Substitutions in a minibinder against a Cohnella DUF3052 protein

The binder covers a largely hydrophobic surface on the DUF3052 domain-containing protein from Cohnella. A helix bearing leucine and isoleucine side chains lies beside a strand with aromatic ones, and the surrounding loops add both nonpolar and charged groups. The 68-residue minibinder meets this surface with its second and third helices.

Target sequence, possibly one domain of the protein: MSRYSTKTLSERLGLRPYQRLYFEGASLIYLNSLGPSPAGIRFLDSPEGPIDFIHLFVKTQADLEVRVPQLAKHLSPRGMLWVSWPKGCAMPHADVGEEAVAKIGTACGLSGVKDCEIDETWTGRKFVYRKKGRPRSTGFASVPHPAAVGWPDRREFLLASAGAR

Starting binder: MTLEERRREIVREAIRWLKENPSDNPKVRAKQQMYIHVAKNMLKDPDDPITERHLAEFRQLYEQMKAQ

Predicted complex (target, then binder):
């Protein structure tokens, strides 16, 4: 039996001061288990801009496959994405498991670096960008201005430049 | 009104109260924002029924904020 830490859940997950946080699918039990928040935490109501700490809870493989790639785009280069899925003993018929979580993480350019039991229902894996594949904020790319869409014909470009603005 | 509908209304009122009563303490305010977020998502997700345990967590938060 491994010796268990006396750390709070937030410490075990690696939550640090001055991080931008986003949770999806989390419960009130999870929030109470995190314990006191570090100083300067900025919680986001929606996944916008660079995010330092994301925790996703999924119950189905379909949600896993849709949400992980979308959230990875908002993950800051040095941020962490925790993905949690139900333990087999807690939800015996869940269609999401460790293999699917590892696969989608790799497909998104992420490396699984740590596992953690969240509570009696949920287990989790911490993902970070691999050093070689770490984005330089291109995953947060600005939406092209509507005027930029469909520009590359020289004739259209010249006309738009003369008439824009 | 069913028990589930009554629980959902309690959650909606809790959200309204939290929005109207932001804490002056930044750490408590961050926690309030997290609770509002989770509560809104509970109301949207039919596969995540609202339980008495969830309501007990809201009551606990309310009492903690009153004591500040």
């Amino acid at each position: 039996m491994s010796r268990y830490s006396t750390k709070t859940l937030s410490e075990r997950l690696g939550l640090r001061p001055y991080q931008r946080l986003y949770f999806e699918g989390a419960s009130l039990i999870y929030l109470n288990s995190l314990g006191p928040s570090p100083a300067g935490i900025r919680f986001l109501d929606s996944p916008e801009g660079p995010i330092d700490f994301i925790h996703l809870f999924v119950k189905t493989q379909a949600d896993l496959e849709v949400r992980v790639p979308q959230l990875a785009k908002h993950l800051s280069p040095r941020g962490m994405l925790w993905v949690s899925w139900p333990k087999g003993c807690a939800m015996p018929h869940a269609d999401v498991g460790e293999e699917a979580v590892a696969k989608i993480g790799t497909a998104c350019g992420l490396s699984g670096v740590k596992d953690c039991e969240i509570d009696e229902t949920w287990t989790g894996r911490k993902f970070v960008y691999r050093k070689k594949g770490r984005p330089r904020s291109t995953g947060f790319a600005s939406v092209p201005h509507p005027a930029a869409v469909g520009w590359p014909d020289r004739r259209e470009f010249l006309l738009a430049s003369a008439g824009a603005r | 009104m069913t028990l589930e509908e009554r629980r959902r209304e309690i959650v909606r009122e809790a959200i309204r109260w939290l929005k109207e009563n932001p804490s002056d303490n930044p750490k408590v305010r961050a926690k309030q924002q997290m609770y509002i977020h989770v509560a809104k998502n509970m109301l949207k997700d039919p596969d995540d029924p609202i339980t008495e345990r969830h309501l007990a967590e809201f009551r606990q938060l309310y009492e903690q904020m009153k004591a500040q």

All the structures here are generated by a model, and the effects on binding are predicted from them, not measured. Each candidate is made from the incumbent, the best design so far, and compared with it.

1. What happens with His37 to Arg and Val38 to Met, both in the binder's helix 2? His37 lies against target Tyr22, Phe43 and Asp45 and hydrogen-bonds to Asp45 and the Phe23 backbone. Val38 nestles among target Ala26, Ser27, Leu28 and Leu31. Result: Computed binding goes down sharply. The model cannot place this candidate reliably, so its contacts are unknown. The longer side chains may overfill a close-fitting site, but neither can be blamed alone.

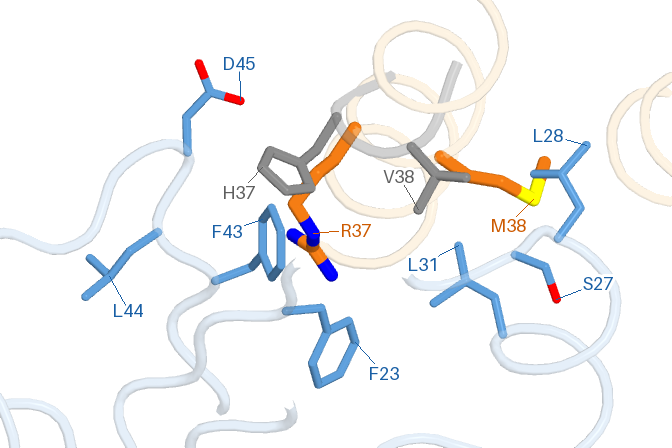
His37 to Arg and Val38 to Met overlaid on the earlier pose, with old side chains gray, new ones orange and target residues, including Phe23, Leu28 and Asp45, blue. Only one of the repeated predictions is pictured each time, with dashes for its possible hydrogen bonds; only those that persist from model to model count as bonds in the text.

2. Does Asp47 to Asn matter, at a binder loop position with no stable target contact? Result: The ranking is essentially unchanged. Asn47 finds no lasting partner either, so the charge seems unimportant here.

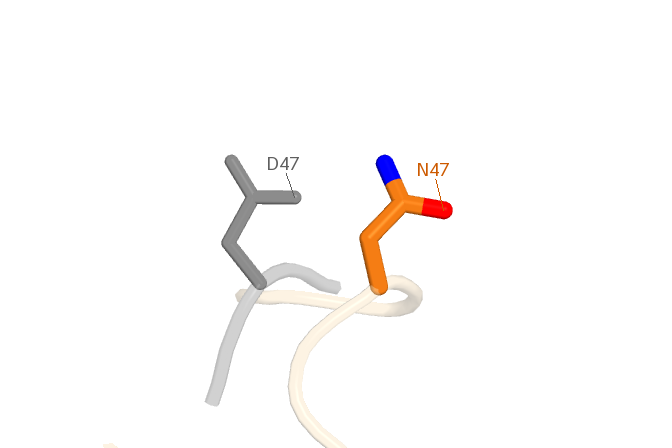
Asp47 to Asn, with no target residue near enough to draw.

3. What does Glu57 to Ile do in helix 3? The glutamate rests against target Leu28 and hydrogen-bonds to Asn32. Result: The substitution is expected to help, and this candidate becomes the incumbent. Ile57 touches target Leu28, Ile29 and Asn32, and a branched hydrocarbon probably suits that greasy helix better than a carboxylate. Elsewhere, binder Arg53 gains a salt bridge to target Glu120 and binder His54 reaches Leu28, while binder Lys40 loses its bridge to Asp45.

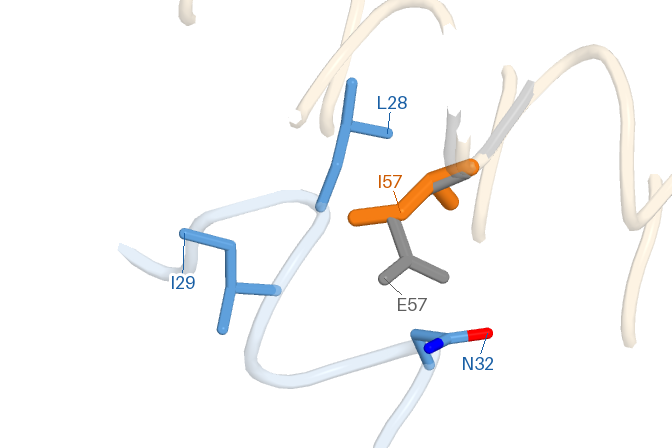
Glu57 to Ile beside target Leu28, Ile29 and Asn32.

4. How does Met34 to Arg fare in helix 2, where methionine sits against target Phe23, Leu31 and Phe43? Result: A large predicted loss. Arg34 keeps only Phe43 and the binder shifts. Its Tyr35 and Ala39 pick up contacts on the target helix, but its Lys27 and Lys31 lose theirs. The likely cause is the cost of bringing a charge into a hydrophobic cluster.

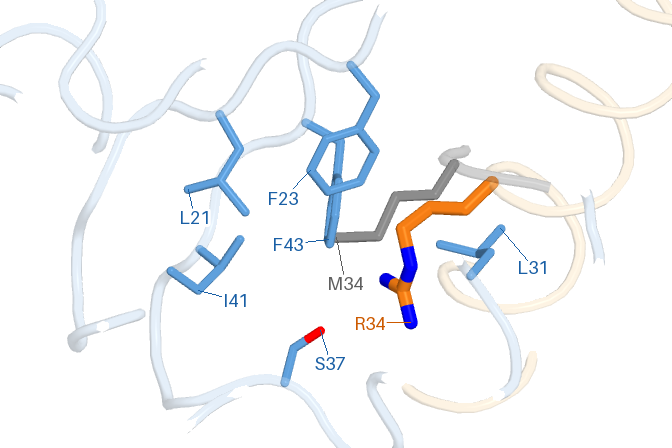
Met34 to Arg among target Leu21, Phe23, Leu31, Ile41 and Phe43.

5. What about Asn41 to Gln, which lengthens a helix 2 side chain that has no consistent target partner? Result: Computed binding holds level, and the incumbent stays. Gln41 hydrogen-bonds to the backbone of target Gly25, while binder His37 loses a hydrogen bond to Asp45. The two changes may cancel.

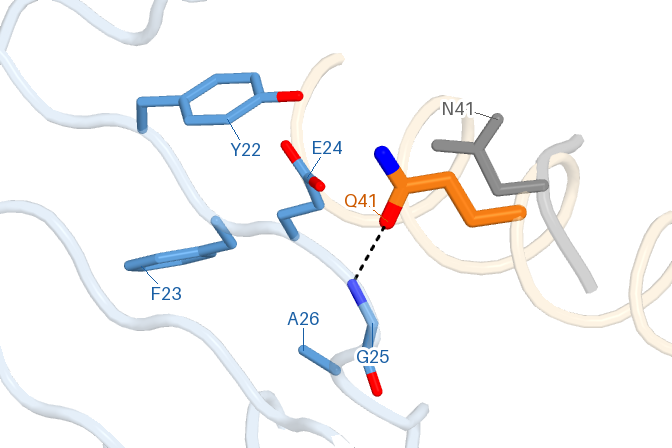
Asn41 to Gln near the target stretch from Tyr22 to Ala26.

6. What follows from pairing Lys27 to Gln in helix 2 with Asp48 to Ser in the loop? Lys27 touches target Ala39, and Asp48 has no regular contact. Result: The pair ranks higher, and both substitutions are carried forward. Gln27 still meets Ala39, Ser48 grazes target Lys59, and the backbone of binder Asp47 now hydrogen-bonds to that lysine. Shedding either charge may let the binder settle more comfortably, but the two contributions cannot be separated.

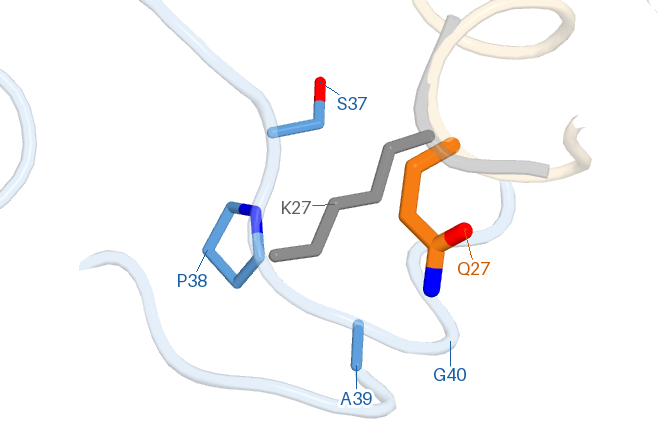
Lys27 to Gln beside target Ser37, Pro38, Ala39 and Gly40.

7. How do Arg53 to Lys and His54 to Ser affect helix 3? Arg53 touches target Ile29 and forms the salt bridge to Glu120, while His54 now covers Leu28 and Ile29. Result: This candidate is less likely to bind, by the model. Lys53 keeps Ile29 without the bridge, Ser54 only brushes Leu28, and binder Met42 parts from target Ser27. Thinner coverage of the target helix is a plausible cause, though this pair isolates neither substitution.

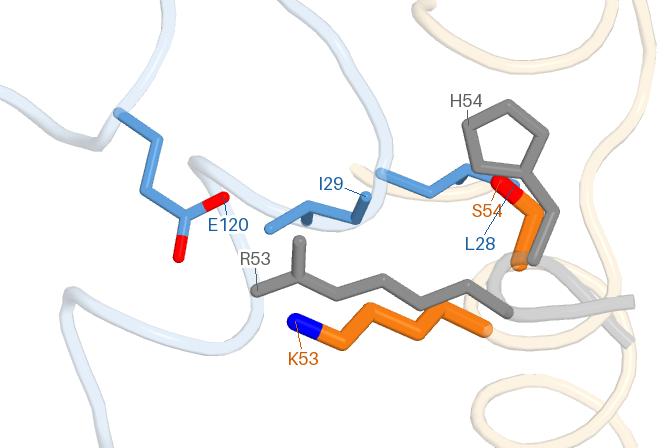
Arg53 to Lys and His54 to Ser with target Leu28, Ile29 and Glu120.

8. What does His54 to Asn do alone, putting an amide where the ring meets target Leu28 and Ile29? Result: It is expected to hurt. Asn54 retains Leu28 but loses Ile29, which suggests that it is too small to span both.

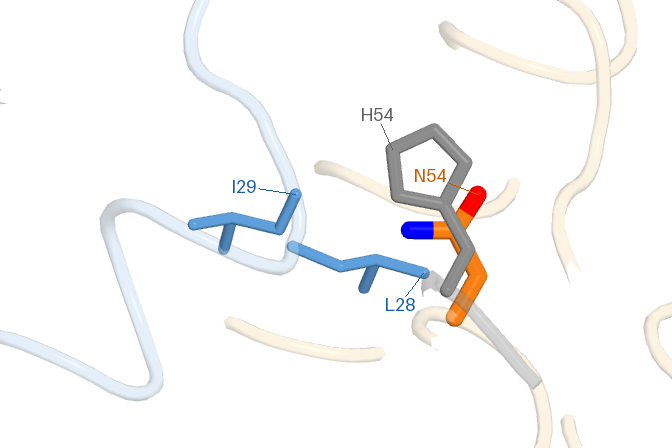
His54 to Asn beside target Leu28 and Ile29.

9. How does Gln27 to Trp compare, at the helix 2 position that touches target Ala39? Result: It ranks far lower. The tryptophan spreads over target Ser37, Pro38 and Ala39, so lost contacts do not explain the drop. A bulky, rigid ring may be hard to accommodate against this loop.

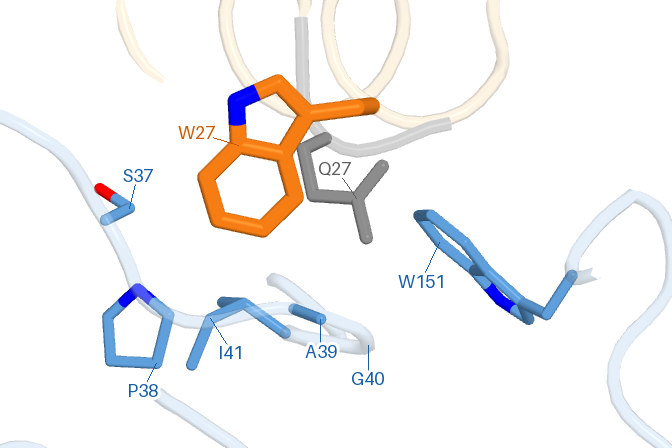
Gln27 to Trp with target Ser37 through Ile41 and Trp151.

10. What if His54 to Met places a flexible, nonpolar chain where histidine lies over target Leu28 and Ile29? Result: Computed binding goes down. Met54 touches only Leu28, and the binder moves. Its Gln27 reaches target Pro38 and its Met34 reaches Leu21, while the links from its Met42 to Ser27 and its Asp47 to Lys59 disappear. Serine, asparagine and methionine all miss Ile29, so the shape of the ring may matter more than hydrophobicity.

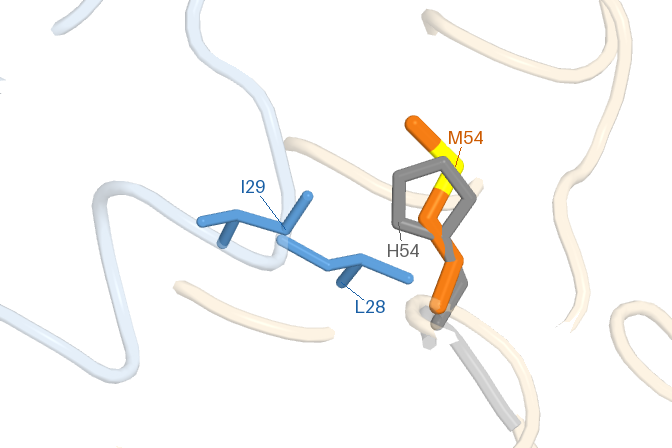
His54 to Met beside target Leu28 and Ile29.

11. What comes of Ser48 to Tyr in the binder's loop, where serine just brushes target Lys59? Result: A predicted loss. Tyr48 makes only glancing contact with target Ser27 and Lys59, the binder is displaced, and its Asp47 backbone no longer bonds to Lys59. The large ring probably disturbs the overall seating while offering little in return.

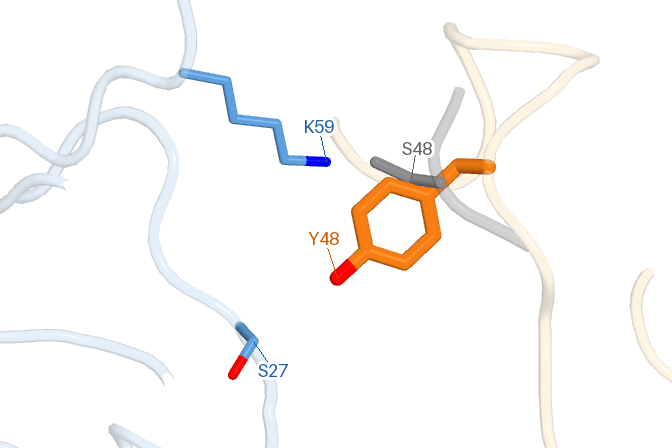
Ser48 to Tyr near target Ser27 and Lys59.

12. What is the effect of Ala30 to Glu with Lys31 to Asp in helix 2? Ala30 lightly contacts target Ile41 and Phe43, and Lys31 by now only skims Gly35 and Ser37. Result: The predicted effect is neutral, and neither is kept. Glu30 lies along target Ile41 and Arg42 and hydrogen-bonds to the Phe43 backbone, while Asp31 bonds to Ser37. These bonds may only repay the cost of stripping water from the carboxylates.

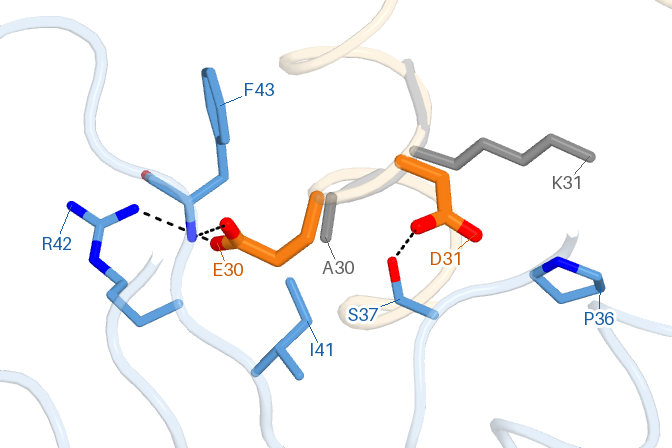
Ala30 to Glu and Lys31 to Asp with target Ser37, Ile41, Arg42 and Phe43.

13. Does Asp47 to Gly make a difference, given that this loop residue's backbone hydrogen-bonds to target Lys59 in the incumbent? Result: The candidate ranks about the same, and Asp47 stays. Gly47 retains only a faint contact with Lys59, so the hydrogen bond appears to contribute little.

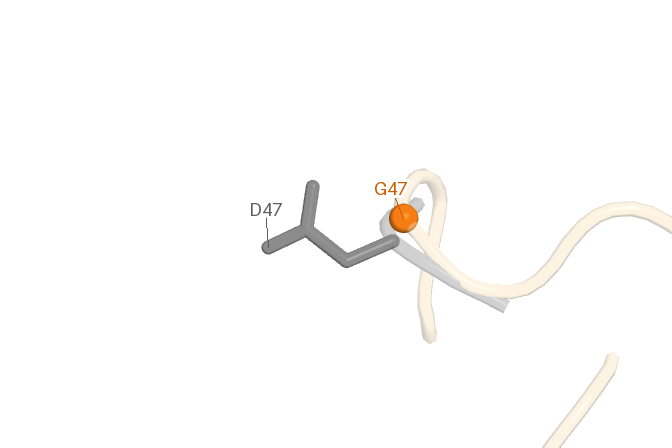
Asp47 to Gly, with no target residue within drawing range.

14. Where does Phe58 to Leu rank, replacing a helix 3 ring that leans on target Leu28? Result: Computed binding goes up, making this the new incumbent. Leu58 touches the same residue, so the contacts alone do not explain the gain. The smaller aliphatic side chain may fit more easily among the others gathered around Leu28.

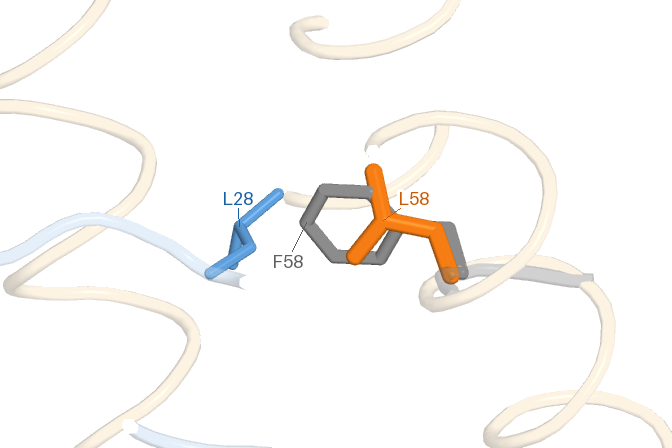
Phe58 to Leu beside target Leu28.

15. What happens with Arg53 to Asn, where arginine lies against target Ile29 and pairs with Glu120? Result: The model sees little difference, and the incumbent stands. Asn53 has no salt bridge and hardly reaches Ile29. The bridge therefore looks dispensable, which points to His54 to Ser as the likelier source of the loss in candidate 7.

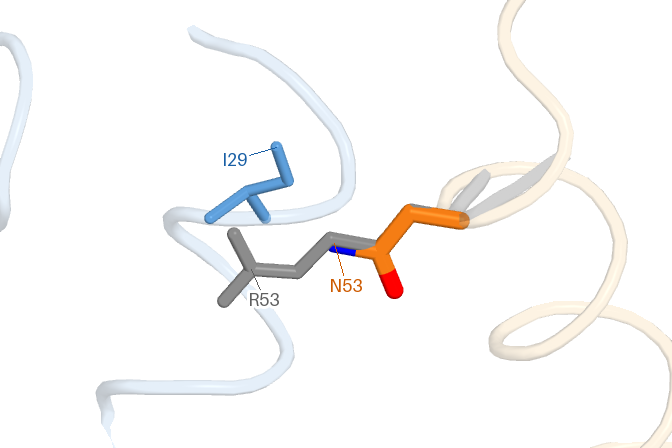
Arg53 to Asn near target Ile29.

16. How does Arg53 to Glu fare, reversing the charge of the side chain that meets target Ile29 and Glu120? Result: Predicted binding is roughly unchanged, and Arg53 is retained. Glu53 keeps the Ile29 contact and gives up the bridge. An ion pair exposed to water often adds little, which may be the case here.

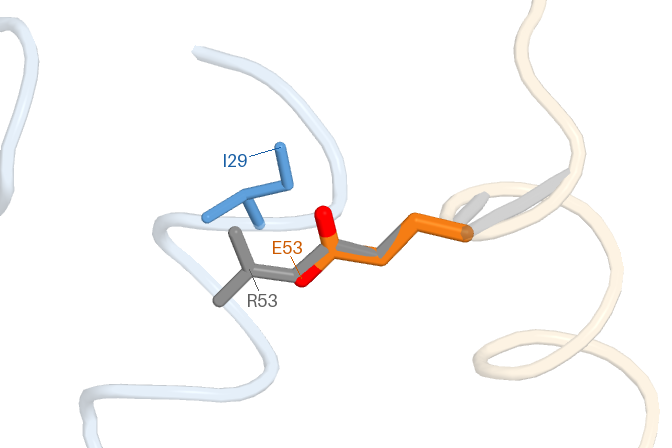
Arg53 to Glu near target Ile29.

The best design overall is candidate 14, which carries Lys27 to Gln, Asp48 to Ser, Glu57 to Ile and Phe58 to Leu. It ranks far higher than the start, and its interface is predicted with confidence.

Final binder: MTLEERRREIVREAIRWLKENPSDNPQVRAKQQMYIHVAKNMLKDPDSPITERHLAILRQLYEQMKAQ

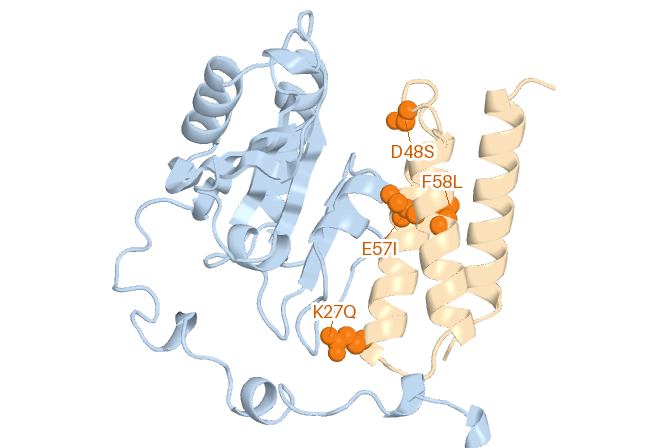
The whole final complex, with the target pale blue, the binder pale orange and the side chains that differ from the start as orange spheres.

The predictions favor a binder that surrounds target Leu28 and its neighbours with well-fitted, mostly nonpolar side chains. On helix 3, that means isoleucine over glutamate at 57, leucine over phenylalanine at 58, and histidine at 54 to span Leu28 and Ile29. Helix 2 completes the enclosure with Tyr35, Val38 and Met42. It also sets the nonpolar Met34 against target Phe23, Leu31, Ile41 and Phe43, and uses His37 to hydrogen-bond to Asp45 and the Phe23 backbone, although His37 and Val38 are tested only together.

At the edges, the predictions favor the uncharged Gln27 and Ser48 as a pair, and they tolerate the substitutions tried at binder positions 47 and 53. They disfavor arginine at 34, longer side chains at 37 and 38 together, and bulky aromatic rings at 27 or 48. Extra polar contacts from positions 30, 31 and 41 bring no clear predicted gain, so the fit over the hydrophobic patch appears to matter more.